Researcher: The target is a DUF3168 domain-containing protein from Actinomyces sp.

Target sequence: MNAITQTRKLVQSRLREAELRAVDYEPDRLSTPQVVIGAGSPYLQQGETFSTDTLNLRLVCIAQNGPDYQVQRDIDEMIIKVTDVLAGIPQVQTYQVNAPMTLVAENFTAPAVEITTTITIERT

Starting binder sequence: SRRPIELDGVKASAEYDDDDFIIYVTSDSDEVMEKAREYVKKRGIEGAFVEILDENGNYIAFRVAN

A model of the two together, with the target as the first chain:
């Protein structure tokens, strides 16, 4: 298993341990609430040391639809839970929470927030 | 892929998602959770979870089973 896949699975497992539904790919349904693990931009960068690279992930946190005040509270709660998980992963360098948004899909809209994270990985 | 499992009279299925074992049930009662945790404990399964679905298969909640 390569270092990129290992890192994505580590993040997924830690989110699941925090009792968040976390998926690496979402090809057939959009369950809410959940966290979808995607590639950041740039996805992989050469690190500052000879044996490391930097992996950028994009976590799309999708909340359940509801009244505006409840949605705001739920989004903030997801932000805290996800950033707490990331803060507990030693390889995580940083994270950034983007402004909450409305996710629009073919037959579905939902409140969402994007959290990007930068993670040190070792090349082996 | 999901396969039926014997969960002491509870309708349930399970699968591995890589190293994570996920049990699927349609009830979040304390009794169902206890049966799921005992199932995992008896088999020595690590990295186990329960996904609760409604009667239509829609996601409700996600729990740690060990």
């Amino acid at each position: 298993m390569n270092a990129i896949t290992q890192t994505r699975k580590l993040v997924q497992s830690r989110l699941r341990e925090a009792e968040l539904r976390a998926v690496d790919y979402e090809p057939d349904r959009l369950s809410t609430p959940q966290v979808v693990i995607g590639a950041g931009s740039p996805y992989l960068q050469q690190g500052e040391t000879f044996s490391t690279d930097t992996l950028n992930l994009r976590l799309v946190c999708i909340a359940q639809n509801g009244p505006d005040y409840q949605v705001q509270r739920d989004i903030d709660e997801m932000i805290i839970k996800v950033t707490d998980v990331l803060a507990g992963i030693p390889q995580v360098q940083t994270y950034q929470v983007n402004a909450p948004m409305t996710l629009v899909a073919e037959n579905f809209t939902a409140p969402a927030v994007e959290i990007t994270t930068t993670i040190t990985i070792e090349r082996t | 892929s999901r396969r039926p499992i014997e969960l002491d009279g509870v309708k349930a299925s399970a699968e591995y998602d890589d190293d994570d074992f996920i049990i699927y049930v349609t009830s979040d009662s304390d009794e169902v959770m206890e049966k799921a945790r005992e199932y995992v404990k008896k088999r020595g399964i690590e990295g186990a979870f329960v996904e609760i679905l409604d009667e239509n298969g829609n996601y409700i909640a996600f729990r740690v089973a060990n």

Modeller: All the structures and binding effects here are computed estimates, which only experiments could confirm.

Researcher: For the first trial, would you expect E51D in the binder to destabilise the complex?

Modeller: Yes, the complex is likely destabilised, and severely. E51, on binder strand 3, lies against target R21 and forms a salt bridge with it. Aspartate keeps the charge but is one carbon shorter, and the variant has no reliable docked position. Reach may matter in this setting, though that is an inference. The starting design remains the parent sequence.

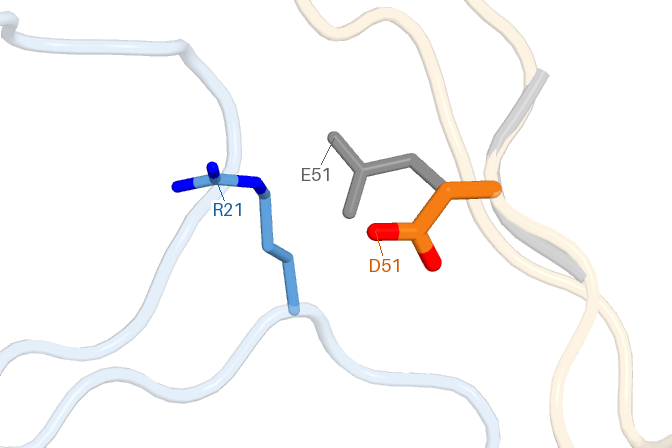
E51D laid onto the parent's pose beside target R21, with the old side chain in gray, the new one in orange and target residues in blue. These views use one predicted model apiece and draw its polar contacts as dashes; only those that persist from model to model count as bonds in the text.

Researcher: Do D17N, D18H and V64M together reduce the binder's affinity?

Modeller: Yes, predicted affinity falls sharply. Binder D17, on strand 1, pairs with target R16, and binder D18, in a loop, with target K9. Binder V64, on strand 4, rests on target E17 and E19, with a backbone hydrogen bond to E19. The variant cannot be placed with confidence. Removing two acids that face positive charges is a plausible cause, but the bulkier methionine could contribute too.

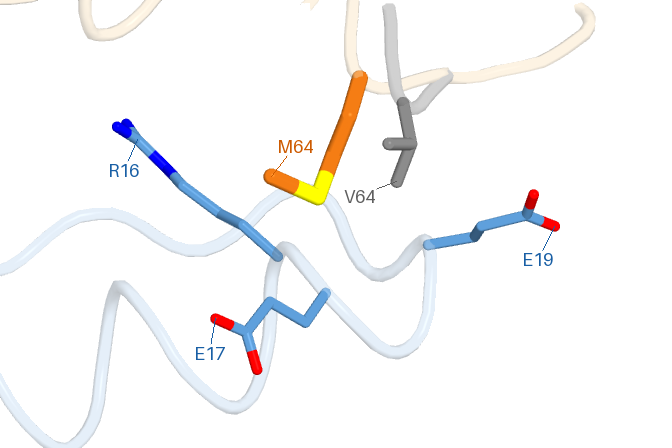
V64M with target R16, E17 and E19.

Researcher: So if I introduce I22Q and F62Q, does binding go down?

Modeller: Yes, predicted binding drops a long way. Binder I22, on strand 2, only grazes target R16, but F62, on strand 4, nestles against target R16, E19, L20 and R21. Leucine and the carbon stems of those charged residues offer a greasy surface, which polar glutamine probably suits less well. No dependable complex emerges, and the two mutations can't be judged separately.

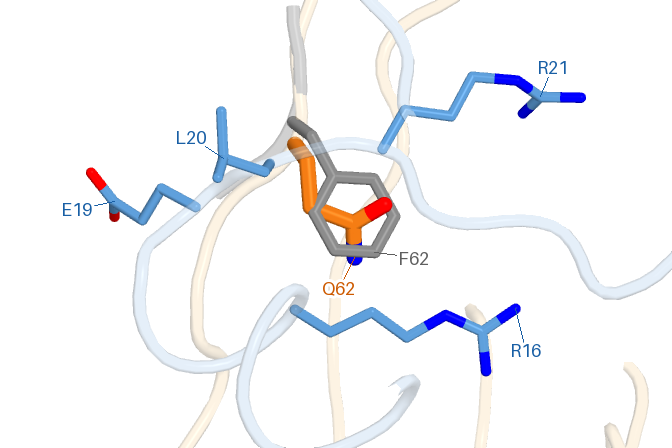
F62Q with target R16, E19, L20 and R21.

Researcher: Suppose D20N and F62H were introduced into the binder. What would happen?

Modeller: Binding would probably weaken greatly. Binder D20, on strand 2, makes another salt bridge to target R16, and asparagine lacks the charge for it. Histidine keeps a ring at 62, but a smaller, more polar one. Either could be why the binding arrangement becomes uncertain.

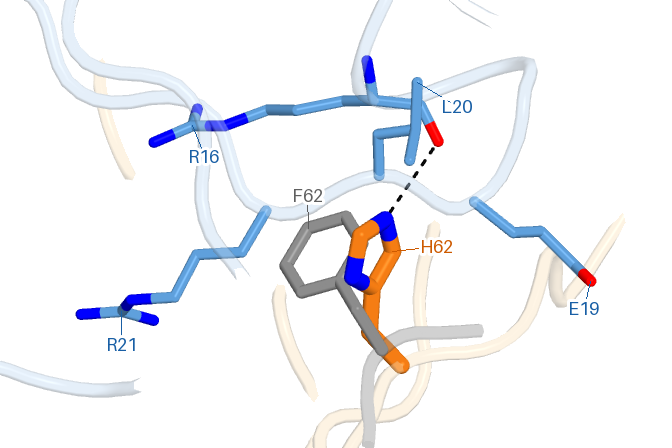
F62H with target R16, E19, L20 and R21.

Researcher: Is the combination of R2M, D20N and F62Y expected to be affinity-enhancing or affinity-reducing?

Modeller: Expected to be reducing. Binder position 2, in a loop, has no lasting hold on the target with either residue. Binder N20 trades the salt bridge for hydrogen bonds to target S13 and R16. Y62 keeps all four of phenylalanine's neighbours and adds a hydrogen bond to R16. Those new bonds may not repay the lost charge pair, though no mutation is isolated here.

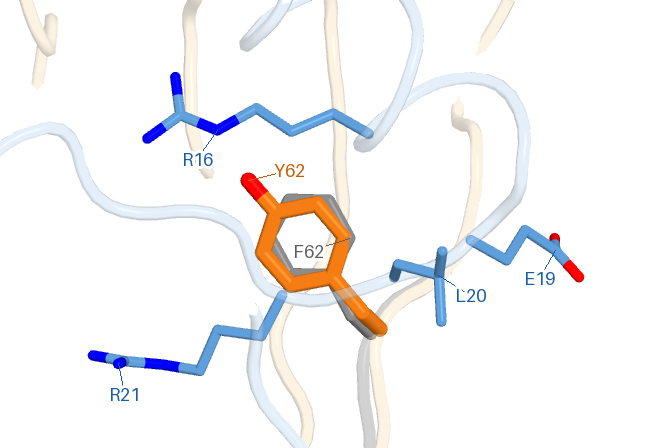
F62Y with target R16, E19, L20 and R21.

Researcher: Would you expect I22D with F62M to destabilise the complex?

Modeller: Yes, it is likely less stable. Binder D22 and E51 both gain salt bridges to target R16, while binder D17 loses its own. M62 touches the same four target residues as phenylalanine. Perhaps the acids compete for one arginine, or a flexible chain fills the site less well than a flat ring. The parent sequence is still the starting design.

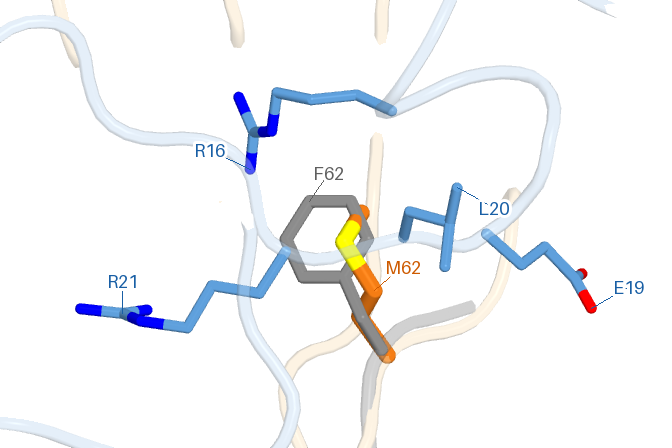
F62M with target R16, E19, L20 and R21.

Researcher: Do F49Y and Y59F reduce affinity?

Modeller: No, they raise the predicted affinity. Binder position 49, on strand 3, leans on target R16 with either ring. In a binder loop, Y59 lies against target R21, S31 and T32, and F59 keeps those and reaches P33 too. A ring without the hydroxyl may settle more easily beside proline, but the credit belongs to the pair. Both mutations enter the parent sequence.

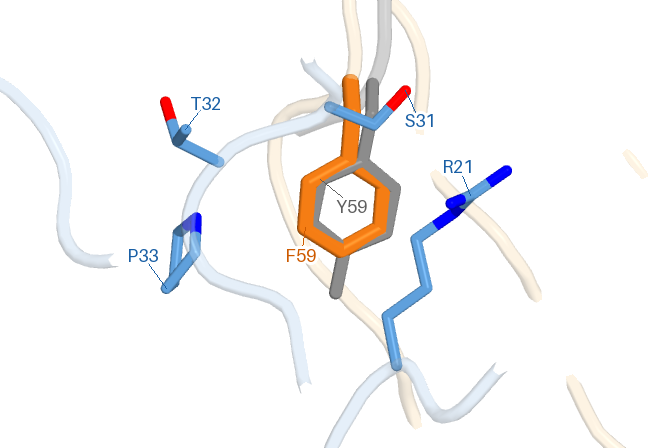
Y59F with target R21, S31, T32 and P33.

Researcher: If I now introduce Y49F, F59A and F62W, does binding go down?

Modeller: No, it is predicted to hold steady. Binder F49 still rests on target R16. A59 retains packing only on target R21, but forms backbone hydrogen bonds with target S31 and T32, and binder G57 gains one to target R29. W62 covers the same four residues and hydrogen-bonds to the backbone of R16. The new bonds may offset the lost packing. The parent sequence is unchanged.

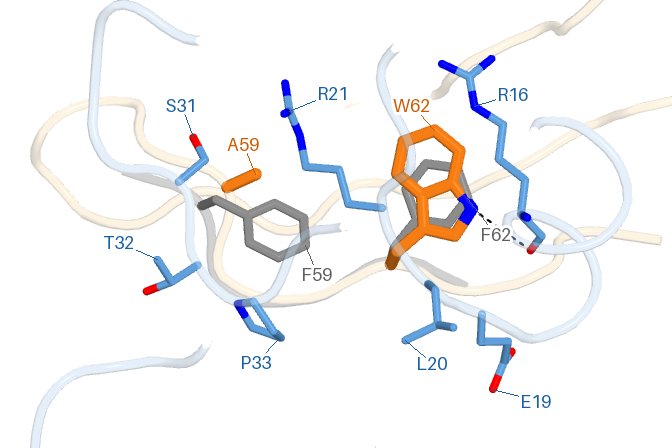
F62W and F59A with target R16, E19, L20, R21, S31, T32 and P33.

Researcher: Suppose F62H were introduced alone. What would happen to binding?

Modeller: It would probably become much weaker. The phenylalanine's seat on target R16, E19, L20 and R21 gives way to no trustworthy pose at all. This trial isolates position 62, and suggests that a ring is not enough: the patch seems to need a sizeable hydrophobic surface.

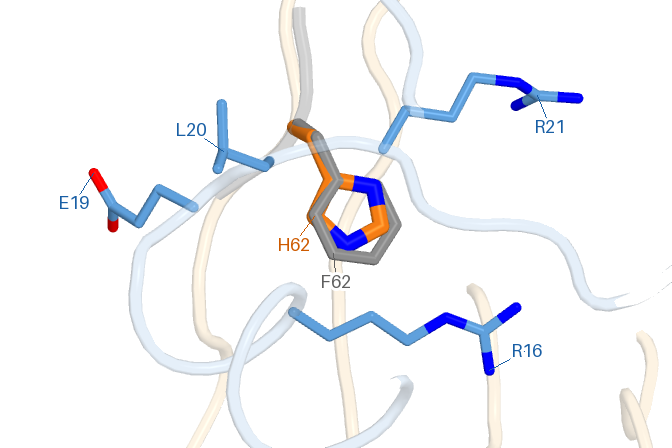
F62H with target R16, E19, L20 and R21.

Researcher: Is F21L in the binder expected to enhance or reduce affinity?

Modeller: Expected to enhance it. Neither residue at this strand 2 position makes steady contact with the target, although binder E51 gains packing against target R21. The smaller side chain might let the binder's sheet settle differently, but the contacts don't establish a mechanism. L21 joins the parent sequence.

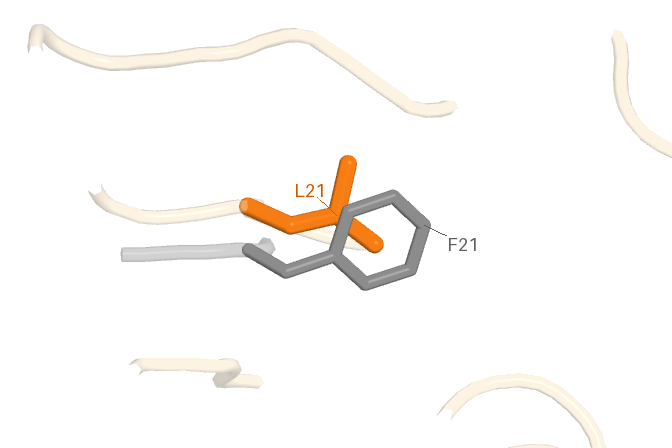
F21L, with no target residue close enough to be drawn.

Researcher: Would you expect E51D to destabilise the complex with this parent sequence?

Modeller: Yes, it is likely destabilised by a wide margin. Binder E51 both packs and pairs with target R21, and with aspartate the docking is again unresolved. In these surroundings the longer side chain still appears useful, so E51 stays.

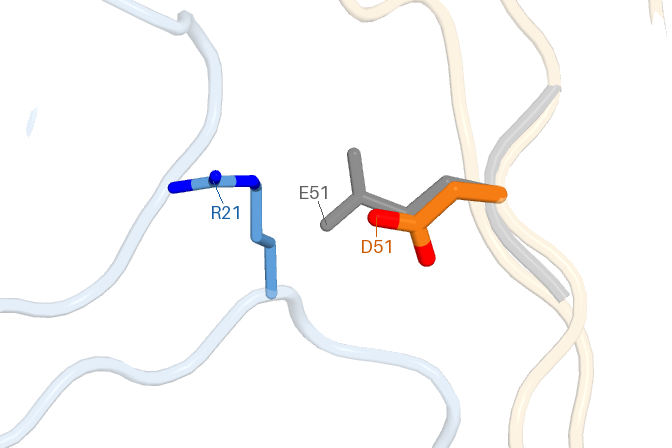
E51D laid onto the parent's pose beside target R21.

Researcher: Do I22A, F62S and V64L reduce affinity?

Modeller: Yes, the modelled reduction is large, and no convincing complex forms. Alanine shrinks a binder residue at the fringe of target R16, and leucine enlarges the one against target E17 and E19. Serine removes the ring that spans target R16, E19, L20 and R21. Given the histidine result, I suspect that loss most, though all three change together.

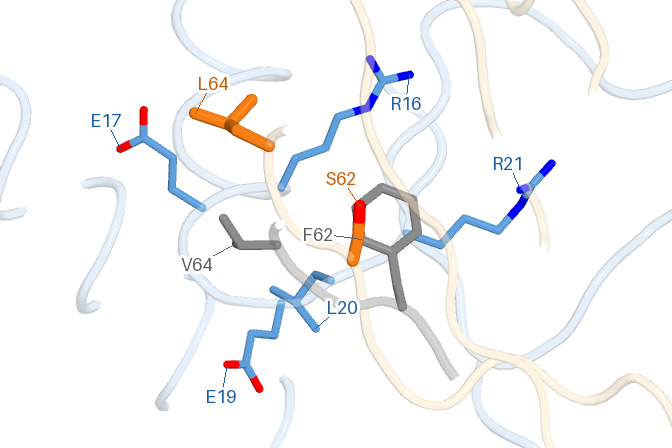
F62S and V64L with target R16, E17, E19, L20 and R21.

Researcher: So if I introduce G47K, E51D and V64P, does binding go down?

Modeller: No, predicted binding goes up. Binder G47, on strand 3, has no stable target contact, whereas K47 reaches out to hydrogen-bond with target S13. P64 still sits on target E17 and E19, without valine's backbone hydrogen bond; proline has no amide hydrogen to donate. D51 keeps the salt bridge to target R21 but not the packing, and binder F59 lets go of target S31 and T32.

Aspartate at 51, so costly alone, can therefore reach its partner here, perhaps because the other mutations shift how the binder sits. Which one drives the gain is unresolved. All three enter the parent sequence.

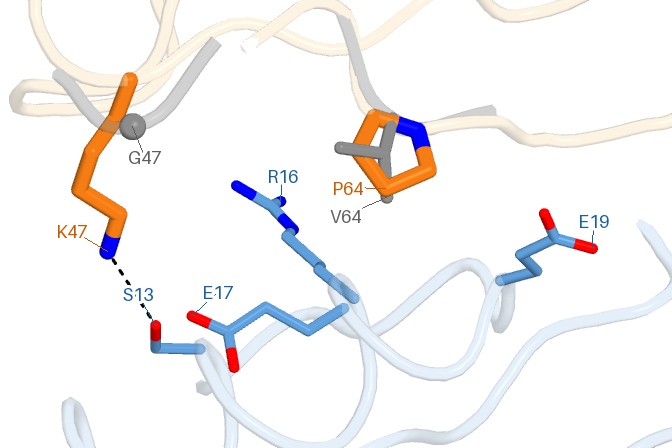
V64P and G47K with target S13, R16, E17 and E19.

Researcher: Suppose D17R, K47R and F59M were introduced. What would happen?

Modeller: Binding would probably weaken drastically, with the binder's placement left in doubt. D17R puts a positive charge where an acid pairs with target R16, so repulsion is a reasonable suspect. But K47R also alters the group bonding to target S13, and F59M removes the ring against target R21 and P33.

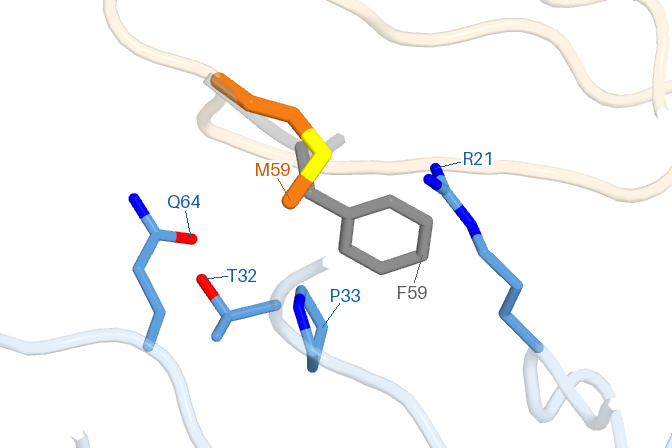
F59M with target R21, T32, P33 and Q64.

Researcher: Is K42E expected to be affinity-enhancing or affinity-reducing?

Modeller: Expected to be neither. Position 42 lies in the binder's first helix, and neither lysine nor glutamate engages the target consistently, which probably explains why reversing the charge matters so little. The parent sequence keeps K42.

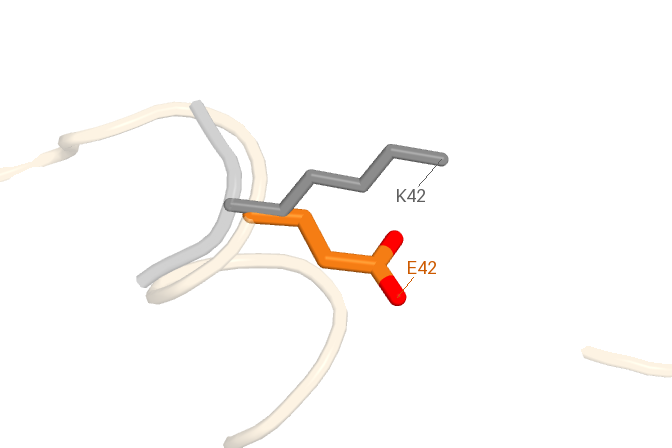
K42E, with no target residue close enough to be drawn.

Researcher: Would you expect I22H and Y49L to destabilise the complex?

Modeller: Yes, it is likely far less stable. Binder I22 brushes target R16 and Y49 lies against it, while the variant finds no well-defined position. An aromatic face suits arginine's flat, charged end, and leucine offers none. Histidine might also disturb the binder's sheet, since isoleucine is a good strand former. Neither mutation is kept.

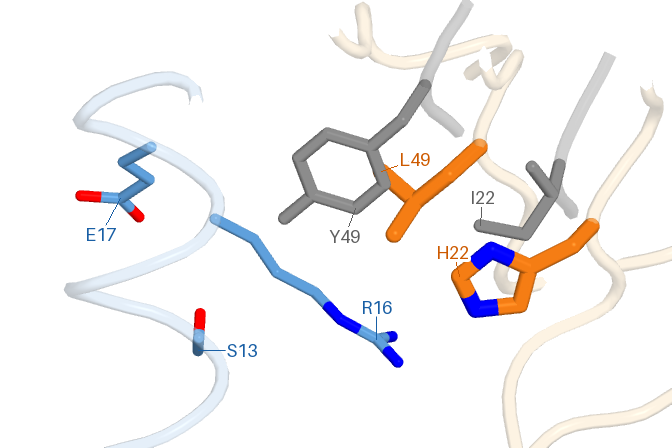
Y49L and I22H with target S13, R16 and E17.

Researcher: Do R3K and E6D reduce affinity?

Modeller: No, they leave predicted affinity about where it is. Both are charge-preserving swaps at loop positions near the binder's N-terminus, with no persistent target contact before or after. The parent sequence stays as it is.

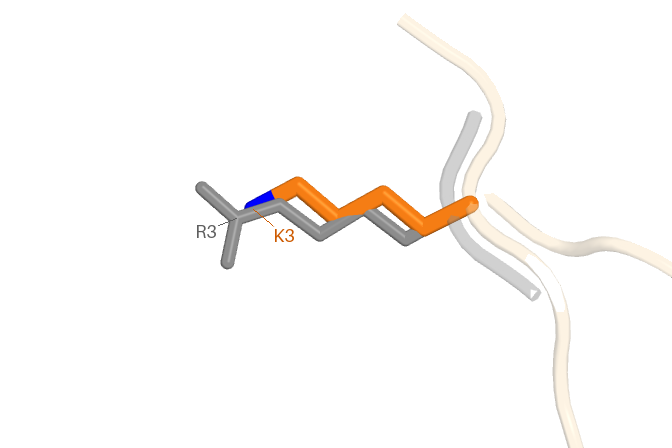
R3K, with no target residue close enough to be drawn.

Researcher: Which design comes out best overall?

Modeller: The one carrying F21L, G47K, F49Y, E51D, Y59F and V64P. It is predicted to bind far better than the starting design, with a confidently modelled interface.

Final binder sequence: SRRPIELDGVKASAEYDDDDLIIYVTSDSDEVMEKAREYVKKRGIEKAYVDILDENGNFIAFRPAN

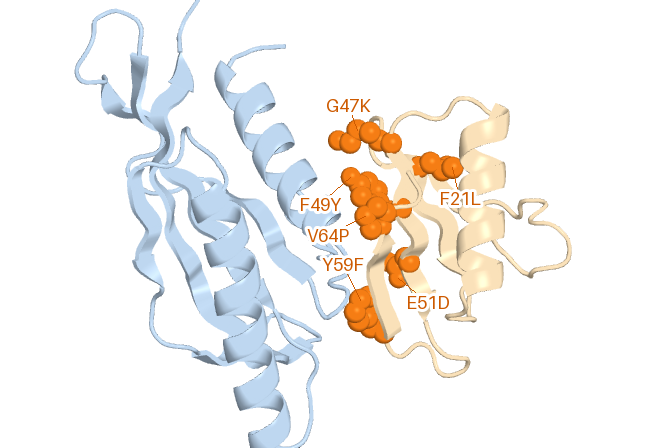
The whole final complex, with the target in pale blue, the binder in pale orange and side chains that differ from the start as orange spheres.

Researcher: What does this target want from a binder?

Modeller: The predictions favour acids facing its positive charges: binder D17 and D20 for target R16, D18 for target K9, and an acid at 51 for target R21. Glutamate is the safer choice at 51, since aspartate fares well only alongside K47 and P64.

They also favour a large hydrophobic ring at binder 62, over target R16, E19, L20 and R21. Phenylalanine serves, and tryptophan is tolerated in one combination. Around it, the best design has an aromatic at 49 on target R16, phenylalanine at 59 on target R21 and P33, lysine at 47 bonding to target S13, and compact proline at 64 on target E17 and E19. Leucine at binder 21 appears to help indirectly.

The predictions argue against small or polar residues at binder 62, most directly histidine. Neutralising or reversing the interface acids, replacing I22 and removing the ring at 49 also look risky, though that evidence comes only from combined mutations.